# Side-chain swaps in a nanobody against an ASCH domain-containing protein

The target, an ASCH domain-containing protein from the Terrabacteria group: MAEAVILFKPCHVAPILARAKTQTRRLHVPFRWRVGAVHGCFTDMRRGARPFARVRILRRWSEPLGAISEADARAEGYGSREDYLRAFEEINRKAGAVDLGREVSCYEFELVEEG

The starting nanobody, numbered sequentially along its chain: QVQLVESGGGSVQAGGSLRLSCAASGYTSSIKIMGWFRQAPGKEREGVAALYTKVGIAYYADSVKGRFTVSLDNAKNTVYLQMNSLKPEDTALYYCAATNRYVIGGMTASNYQYWGQGTQVTVSA

The predicted pose of the binder on its target:
Amino acid sequence: MAEAVILFKPCHVAPILARAKTQTRRLHVPFRWRVGAVHGCFTDMRRGARPFARVRILRRWSEPLGAISEADARAEGYGSREDYLRAFEEINRKAGAVDLGREVSCYEFELVEEG
Amino acid sequence: QVQLVESGGGSVQAGGSLRLSCAASGYTSSIKIMGWFRQAPGKEREGVAALYTKVGIAYYADSVKGRFTVSLDNAKNTVYLQMNSLKPEDTALYYCAATNRYVIGGMTASNYQYWGQGTQVTVSA
């Protein structure tokens, strides 16, 4: 069974490897990754790319983007809700402004292997 | 509780090199990220380099990639910024900064708790 990969921005690498970033939110709905599954984490999808880490999905849920708490923003690796929401909007701007009411797929994960 | 002391600033001609040092003292074991920032007259302070000390991973502004290198001497609690191939646009007041928080945004000044006084770098054409 082929494992789906998880793509992260380069700036996410250090916080994930330090076990400070333990959540990610994605625009895909419905869920793409299953609880208990282990996924390789990449910053680059080019042929021959190697994962920088492997993570296990611990839980998943859905919520409006704007429902993120300060504690969850820190689990995303940001110092505040405001910082997180600004970064999320910049990362996902391809289709225009991201609505705070937009449902997002949320995943909590743990690092199982450093790359 | 953490004090940062910068040194190594000065004047150099374009194409030259400088090495900045930032000695940290106090409760240095709590430091998670060490950063270098710079501010030119009339501009906002910008991130130049950040080092996530636990994992040893460094990030750089696009404008300095390949020219600047940040490193840490753990024994001396000193972070360095090696600046090669300097350009007039690198002229700025350079600041060392530190935070005890693991955050994305090591290039964002508002995430940093401790700051040095700054050291001037001037690059002439």
């Amino acid at each position: 069974m082929a494992e789906a990969v998880i793509l992260f921005k380069p700036c996410h690498v250090a916080p994930i490897l330090a076990r400070a970033k333990t959540q990610t939110r994605r625009l895909h709905v419905p869920f793409r990754w299953r609880v208990g599954a282990v996924h390789g984490c990449f910053t680059d999808m080019r042929r021959g790319a190697r994962p920088f880490a492997r993570v296990r999905i611990l839980r998943r849920w859905s919520e409006p983007l704007g429902a993120i708490s300060e504690a969850d923003a820190r689990a995303e690796g940001y110092g505040s809700r405001e910082d997180y929401l600004r970064a999320f909007e910049e990362i996902n701007r391809k289709a225009g402004a991201v609505d705070l009411g937009r449902e997002v797929s949320c995943y909590e994960f743990e690092l199982v292997e450093e790359g | 509780q953490v004090q940062l002391v910068e040194s190594g600033g000065g004047s150099v001609q374009a194409g030259g090199s400088l090495r900045l040092s930032c000695a940290a003292s106090g409760y240095t074991s709590s430091i998670k990220i060490m950063g270098w920032f710079r501010q030119a007259p009339g501009k906002e302070r910008e991130g130049v380099a950040a080092l996530y000390t636990k994992v040893g991973i460094a990030y750089y502004a696009d404008s300095v990639k390949g020219r600047f290198t940040v490193s840490l001497d753990n024994a001396k609690n000193t972070v360095y910024l090696q600046m090669n191939s300097l350009k007039p646009e690198d002229t700025a007041l350079y600041y060392c900064a530190a935070t005890n928080r693991y955050v994305i945004g090591g290039m964002t000044a508002s995430n940093y708790q401790y700051w040095g006084q700054g050291t001037q770098v001037t690059v002439s054409a």

All structures and changes in binding here come from computation, not experiment.

## Round 1: Y52V, Y59Q and Y102F

What happens when three binder tyrosines change together? In CDR2, Tyr52 rests on the target's Ala14 and Pro15, while Tyr59 touches Pro10, Cys11 and Ala14 and hydrogen-bonds to the backbone of Pro10 and Ala14. In CDR3, Tyr102 meets Ala18 and Ala20.

The set is predicted to be harmful, and no reliable binding pose emerges. Losing two rings and Tyr102's hydroxyl may loosen the grip, but no single swap can be blamed.

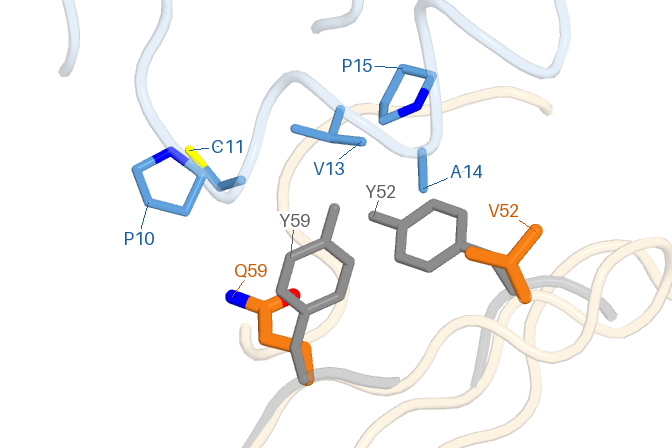
Y59Q and Y52V, overlaid on the earlier pose near target Pro10, Ala14 and Pro15, with old side chains gray, new ones orange and target residues blue. Here and below, any dashes link polar atoms that lie close in one sampled model; the description keeps to bonds found in a majority of the models.

## Round 2: G105E

How does glutamate fare in place of CDR3's Gly105, which has no lasting contact with the target?

This swap is predicted to be damaging, and the binder's placement becomes uncertain. Glycine allows unusual backbone angles, so replacing it might disturb the loop.

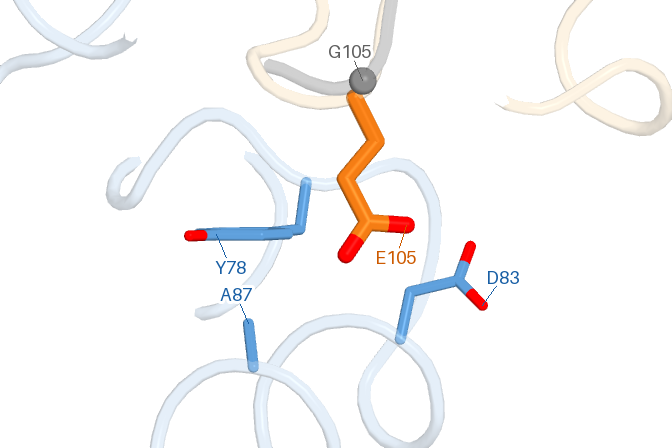
G105E with target Tyr78, Asp83 and Ala87.

## Round 3: I57E, V103L and I104V

What follows from changing three aliphatic binder residues? Ile57 in CDR2 touches the target's Ala14, and Val103 in CDR3 touches Tyr78. Ile104 nestles among Cys11, His12, Pro15, Gly77 and Tyr78, its backbone hydrogen-bonded to that of Gly77.

Together they are predicted to be harmful, leaving no dependable model of the complex. A charge against nonpolar Ala14 could be costly, though that swap is not isolated.

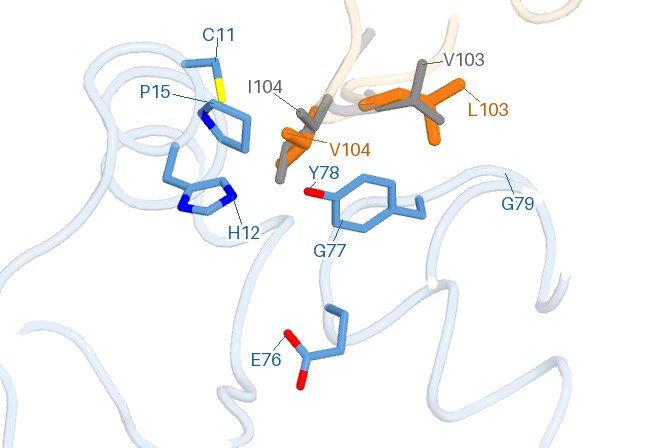
I104V and V103L with target Cys11, His12, Pro15 and Tyr78.

## Round 4: I104V

What does the binder's Ile104, lodged between the target's Cys11–Pro15 helix and Gly77–Tyr78 loop, do when shortened to valine with no other change?

The swap is predicted to be highly advantageous, and this becomes the best design so far. Val104 keeps the same partners and backbone hydrogen bond, while binder Tyr102 loses touch with target Ala20. The contacts do not explain the gain, but one carbon fewer may fit a tight space better. Round 3's loss therefore probably involves its other swaps.

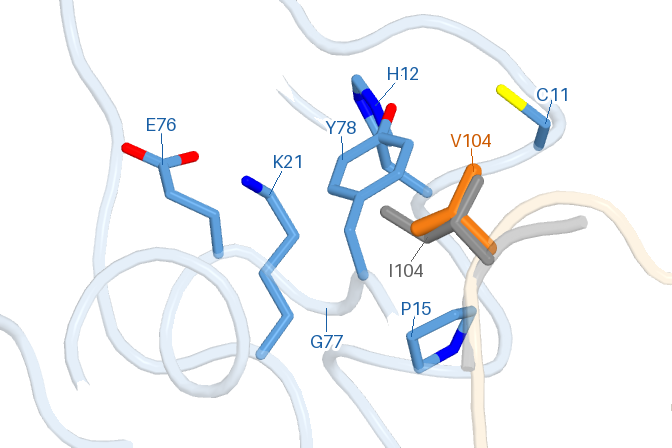
I104V with target Cys11, His12, Pro15, Gly77 and Tyr78.

## Round 5: T108R

What about arginine at CDR3's Thr108, which makes no consistent target contact?

It is predicted to be very damaging. Arg108 forms a salt bridge with the target's Glu90 but also approaches the positive Arg86, and that repulsion may outweigh the attraction.

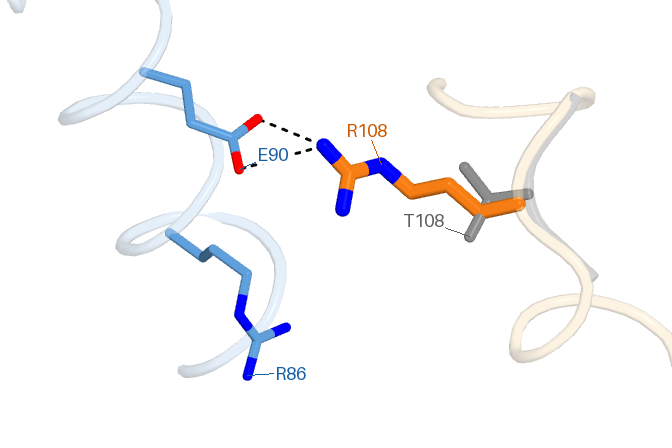
T108R with target Arg86 and Glu90.

## Round 6: Y59N and Y102F

How does the binder respond to asparagine at Tyr59, its hydrogen-bond partner for the target's Pro10 and Ala14, and phenylalanine at Tyr102, which now touches only Ala18?

The pair is predicted to be severely harmful, with no convincing pose. Asparagine is polar but probably too short to reach as tyrosine does, although either swap could contribute.

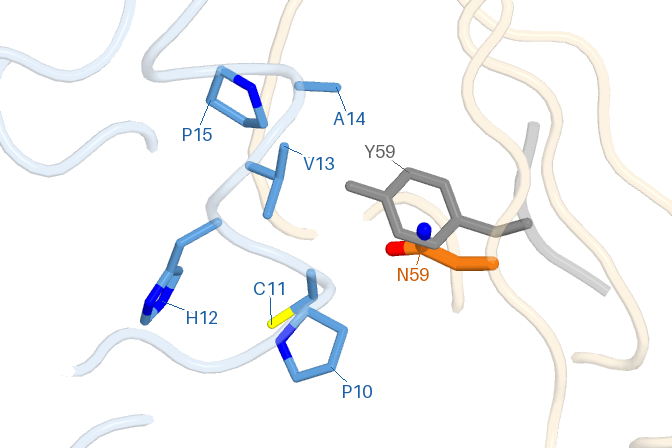
Y59N with target Pro10, Cys11 and Ala14.

## Round 7: Y52Q, Y102L and V104A

What if three contacting side chains shrink? Binder Tyr52 lies on the target's Ala14 and Pro15, Tyr102 on Ala18, and Val104 between the helix and the Gly77 loop.

The combination is predicted to be very damaging, and the binder finds no clear position. The swaps may jointly remove too much nonpolar surface around Pro15.

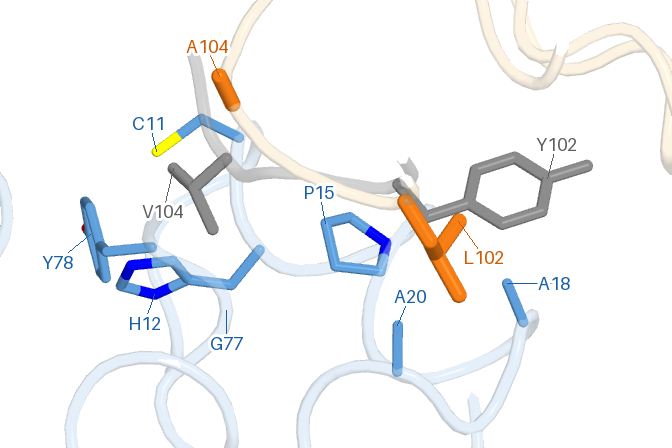
V104A and Y102L, overlaid on the earlier pose near target Pro15, Ala18 and Tyr78.

## Round 8: G106P

What does proline do at CDR3's Gly106, a residue without a regular target partner?

It is predicted to be strongly harmful, and the pose is left in doubt. Proline restricts the backbone and may distort the loop carrying the binder's Val104.

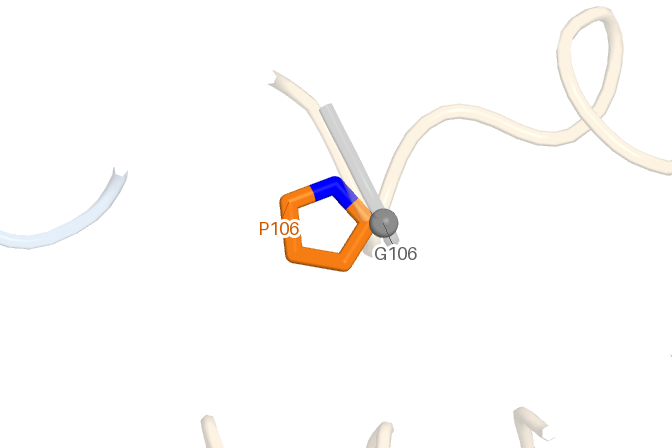
G106P, with no target residue near enough to draw.

## Round 9: G105E

How does glutamate at the binder's non-contacting Gly105 behave now that Val104 is next door?

Again it is predicted to be damaging, this time greatly. Glu105 lies against the target's Tyr78 and forms a salt bridge with Arg86, but sits near the negative Asp83. Repulsion or lost loop flexibility may cancel the bridge's benefit.

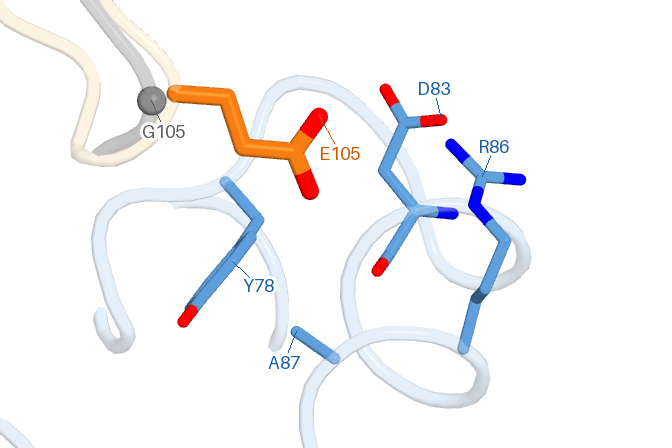
G105E with target Tyr78, Asp83, Arg86 and Ala87.

## Round 10: V55A, I57F and Y59N

What comes of reshaping CDR2? Its Val55 covers the target's Ala14, Leu17 and Ala18, Ile57 touches Ala14, and Tyr59 bonds to the helix backbone.

The trio is predicted to be very harmful and yields no trustworthy pose. Two smaller side chains and a bulkier one plausibly spoil the close fit around Ala14.

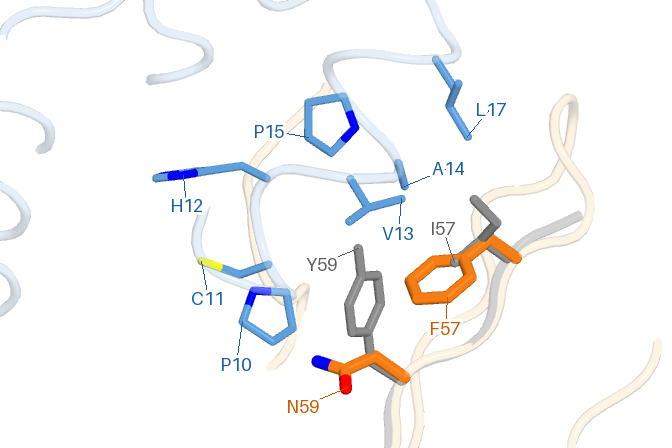
Y59N and I57F, overlaid on the earlier pose near target Pro10, Ala14 and Leu17.

## Round 11: Y59I

What is the effect of isoleucine alone at binder Tyr59, which contacts the target's Pro10, Cys11 and Ala14?

This single swap is predicted to be highly damaging, and the complex cannot be modelled reliably. Isoleucine has neither ring nor hydroxyl, suggesting that hydrophobicity is not enough here.

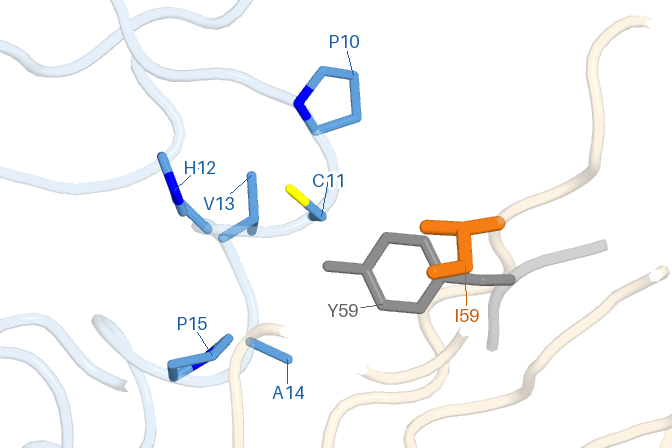
Y59I with target Pro10, Cys11 and Ala14.

## Round 12: A58T, G105E and T108R

What happens when Ala58 in CDR2 changes along with Gly105 and Thr108 in CDR3, none of them in regular contact with the target?

The three are predicted to be helpful and join Val104 in the best design so far. Binder Glu105 meets the target's Tyr78 and pairs with Arg86, though still near Asp83. Arg108 also lies near Arg86, Thr58 forms no lasting contact, and Tyr102 regains target Ala20.

Each charged swap is unfavorable alone, so their opposite charges may balance beside Arg86. An indirect contribution from Thr58 cannot be excluded.

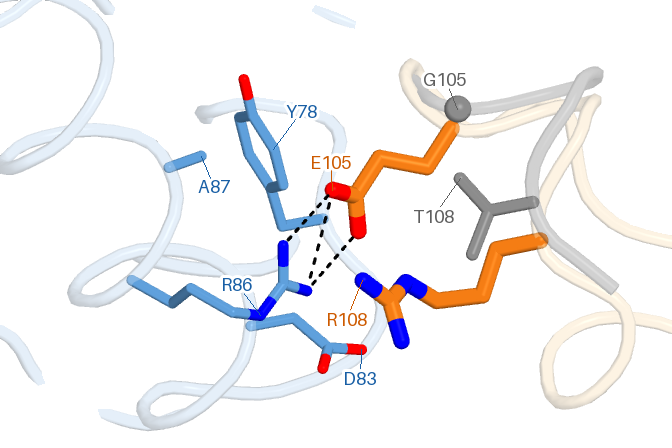
G105E and T108R with target Tyr78, Asp83 and Arg86.

## Round 13: Y59M, Y102K and R108L

How do these swaps play out, with binder Tyr59 bonded to the target's helix, Tyr102 against Ala18 and Ala20, and Arg108 near Arg86?

They are predicted to be severely damaging, with no credible pose. Methionine lacks tyrosine's hydroxyl, lysine brings charge to a nonpolar patch, and leucine cannot offset binder Glu105. Any of these could matter.

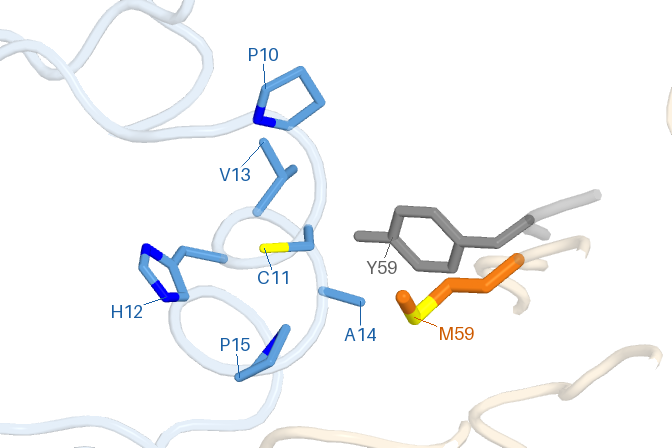
Y59M with target Pro10, Cys11 and Ala14.

## Round 14: T99L, Y102F and V104I

What results from a more hydrophobic CDR3? Its Thr99 has no regular target partner, Tyr102 touches the target's Ala18 and Ala20, and Val104 sits beside Pro15 and Tyr78.

The set is predicted to be very harmful. Leu99 gains no partner, Phe102 keeps both alanines, and Ile104 retains valine's contacts while adding target Lys21. Reversing round 4 is a likely cause, though not isolated here, and an extra contact need not mean a better fit.

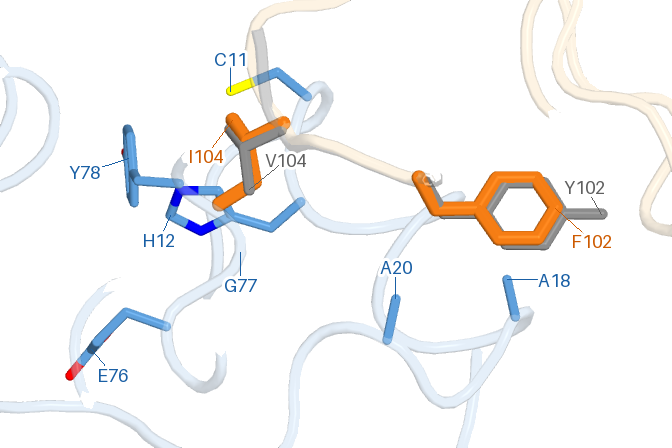
V104I and Y102F with target His12, Ala18, Ala20 and Tyr78.

## Round 15: Y59V

How does valine do at binder Tyr59, against the target's Pro10, Cys11 and Ala14?

The swap is predicted to be strongly damaging, leaving the binding mode unresolved. Like isoleucine, valine probably lacks the necessary reach, and its side chain cannot hydrogen-bond.

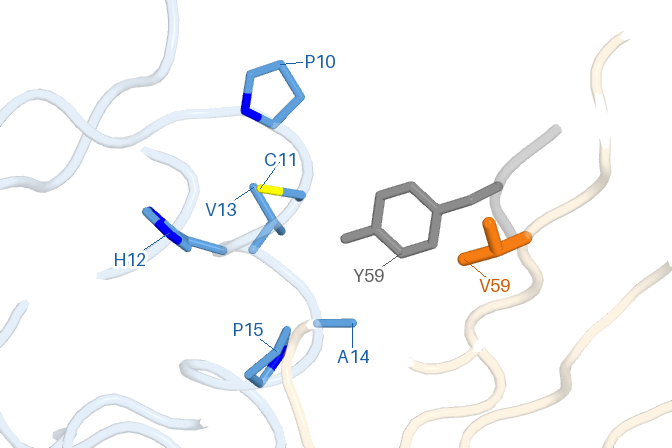
Y59V with target Pro10, Cys11 and Ala14.

## Round 16: T99Q and Y102I

What about glutamine at the binder's non-contacting Thr99, with isoleucine at Tyr102 over the target's Ala18 and Ala20?

This pair is predicted to be advantageous and is carried into the best design so far. Ile102 keeps both alanines and adds target Pro15, while Gln99 makes no stable contact. Binder Lys54 gains a hydrogen bond to Ala18's backbone, Arg108 settles against Arg86, and Glu105 trades proximity to Asp83 for proximity to Glu90. Compact isoleucine may let the binder sit closer, but the two swaps share the credit.

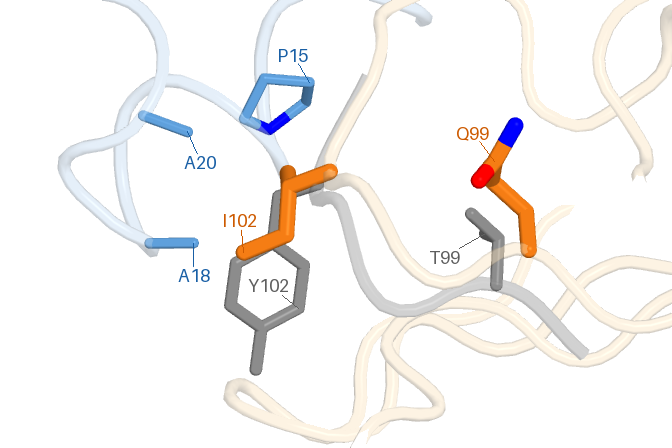
Y102I and T99Q with target Pro15, Ala18 and Ala20.

## Round 17: K54P, V104M and R108P

What do two prolines and a methionine bring? Binder Lys54 in CDR2 bonds to the target's Ala18, Val104 sits by Pro15 and Gly77, and Arg108 lies against Arg86 while forming a salt bridge with Glu90.

The change is predicted to be very harmful, and no firm pose remains. The prolines may bend both loops and cost polar contacts, while methionine may crowd valine's niche.

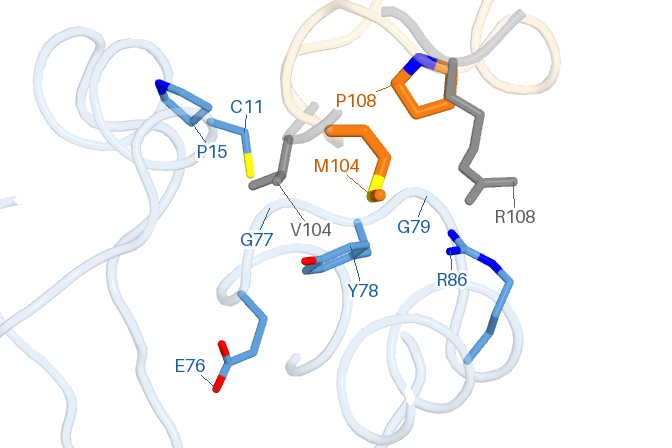
V104M and R108P, overlaid on the earlier pose near target Pro15, Tyr78 and Arg86.

## Round 18: Y52G and E105I

What follows when binder Tyr52, on the target's Ala14 and Pro15, changes along with Glu105, which touches Tyr78 and pairs with Arg86?

The two are predicted to be highly damaging, and the model cannot place the binder with confidence. Glycine probably leaves a gap, and isoleucine cannot form the salt bridge, but their effects are not separated.

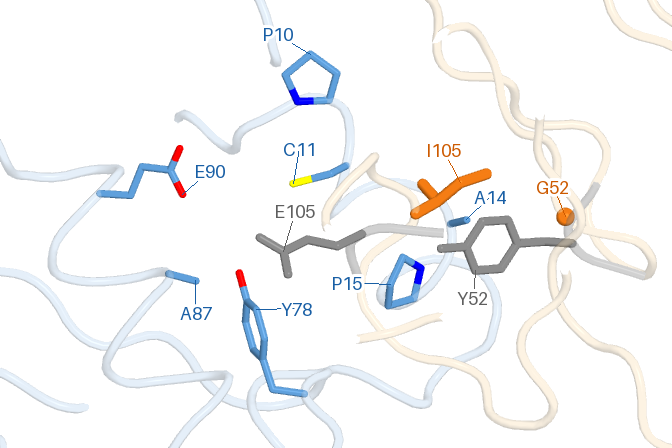
E105I and Y52G with target Ala14, Pro15, Tyr78 and Glu90.

## The final design

The overall best comes from round 16 and carries A58T, T99Q, Y102I, I104V, G105E and T108R. It is predicted to bind far better than the start, with a confidently modelled interface.

Its sequence: QVQLVESGGGSVQAGGSLRLSCAASGYTSSIKIMGWFRQAPGKEREGVAALYTKVGITYYADSVKGRFTVSLDNAKNTVYLQMNSLKPEDTALYYCAAQNRIVVEGMRASNYQYWGQGTQVTVSA

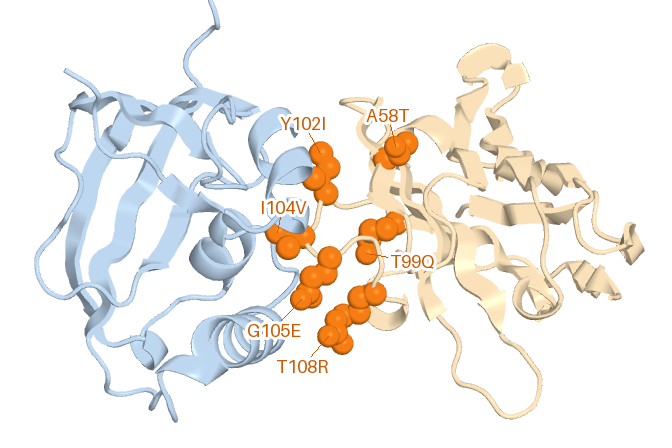
The final complex, with the target pale blue, the binder pale orange and side chains that differ from the start as orange spheres.

## What does this target want from a binder?

The predictions favor close, mostly nonpolar cover of the target's Pro10–Ala18 helix. Binder Tyr59 supplies both packing and hydrogen bonds, and every design replacing it fares worse. Tyr52, Val55 and Ile57 surround target Ala14, and Lys54 bonds to Ala18, although these positions change only in combinations.

In CDR3, the clearest preference is valine over isoleucine at 104, with its backbone bonded to target Gly77. Isoleucine at 102, alongside Gln99, suits the Pro15, Ala18 and Ala20 patch. Near target Arg86 and Glu90, the predictions favor Glu105 and Arg108 together, in a design that also has Thr58.

They argue against adding either charge alone, putting proline at 106, lengthening the side chain at 104, or giving up Tyr59.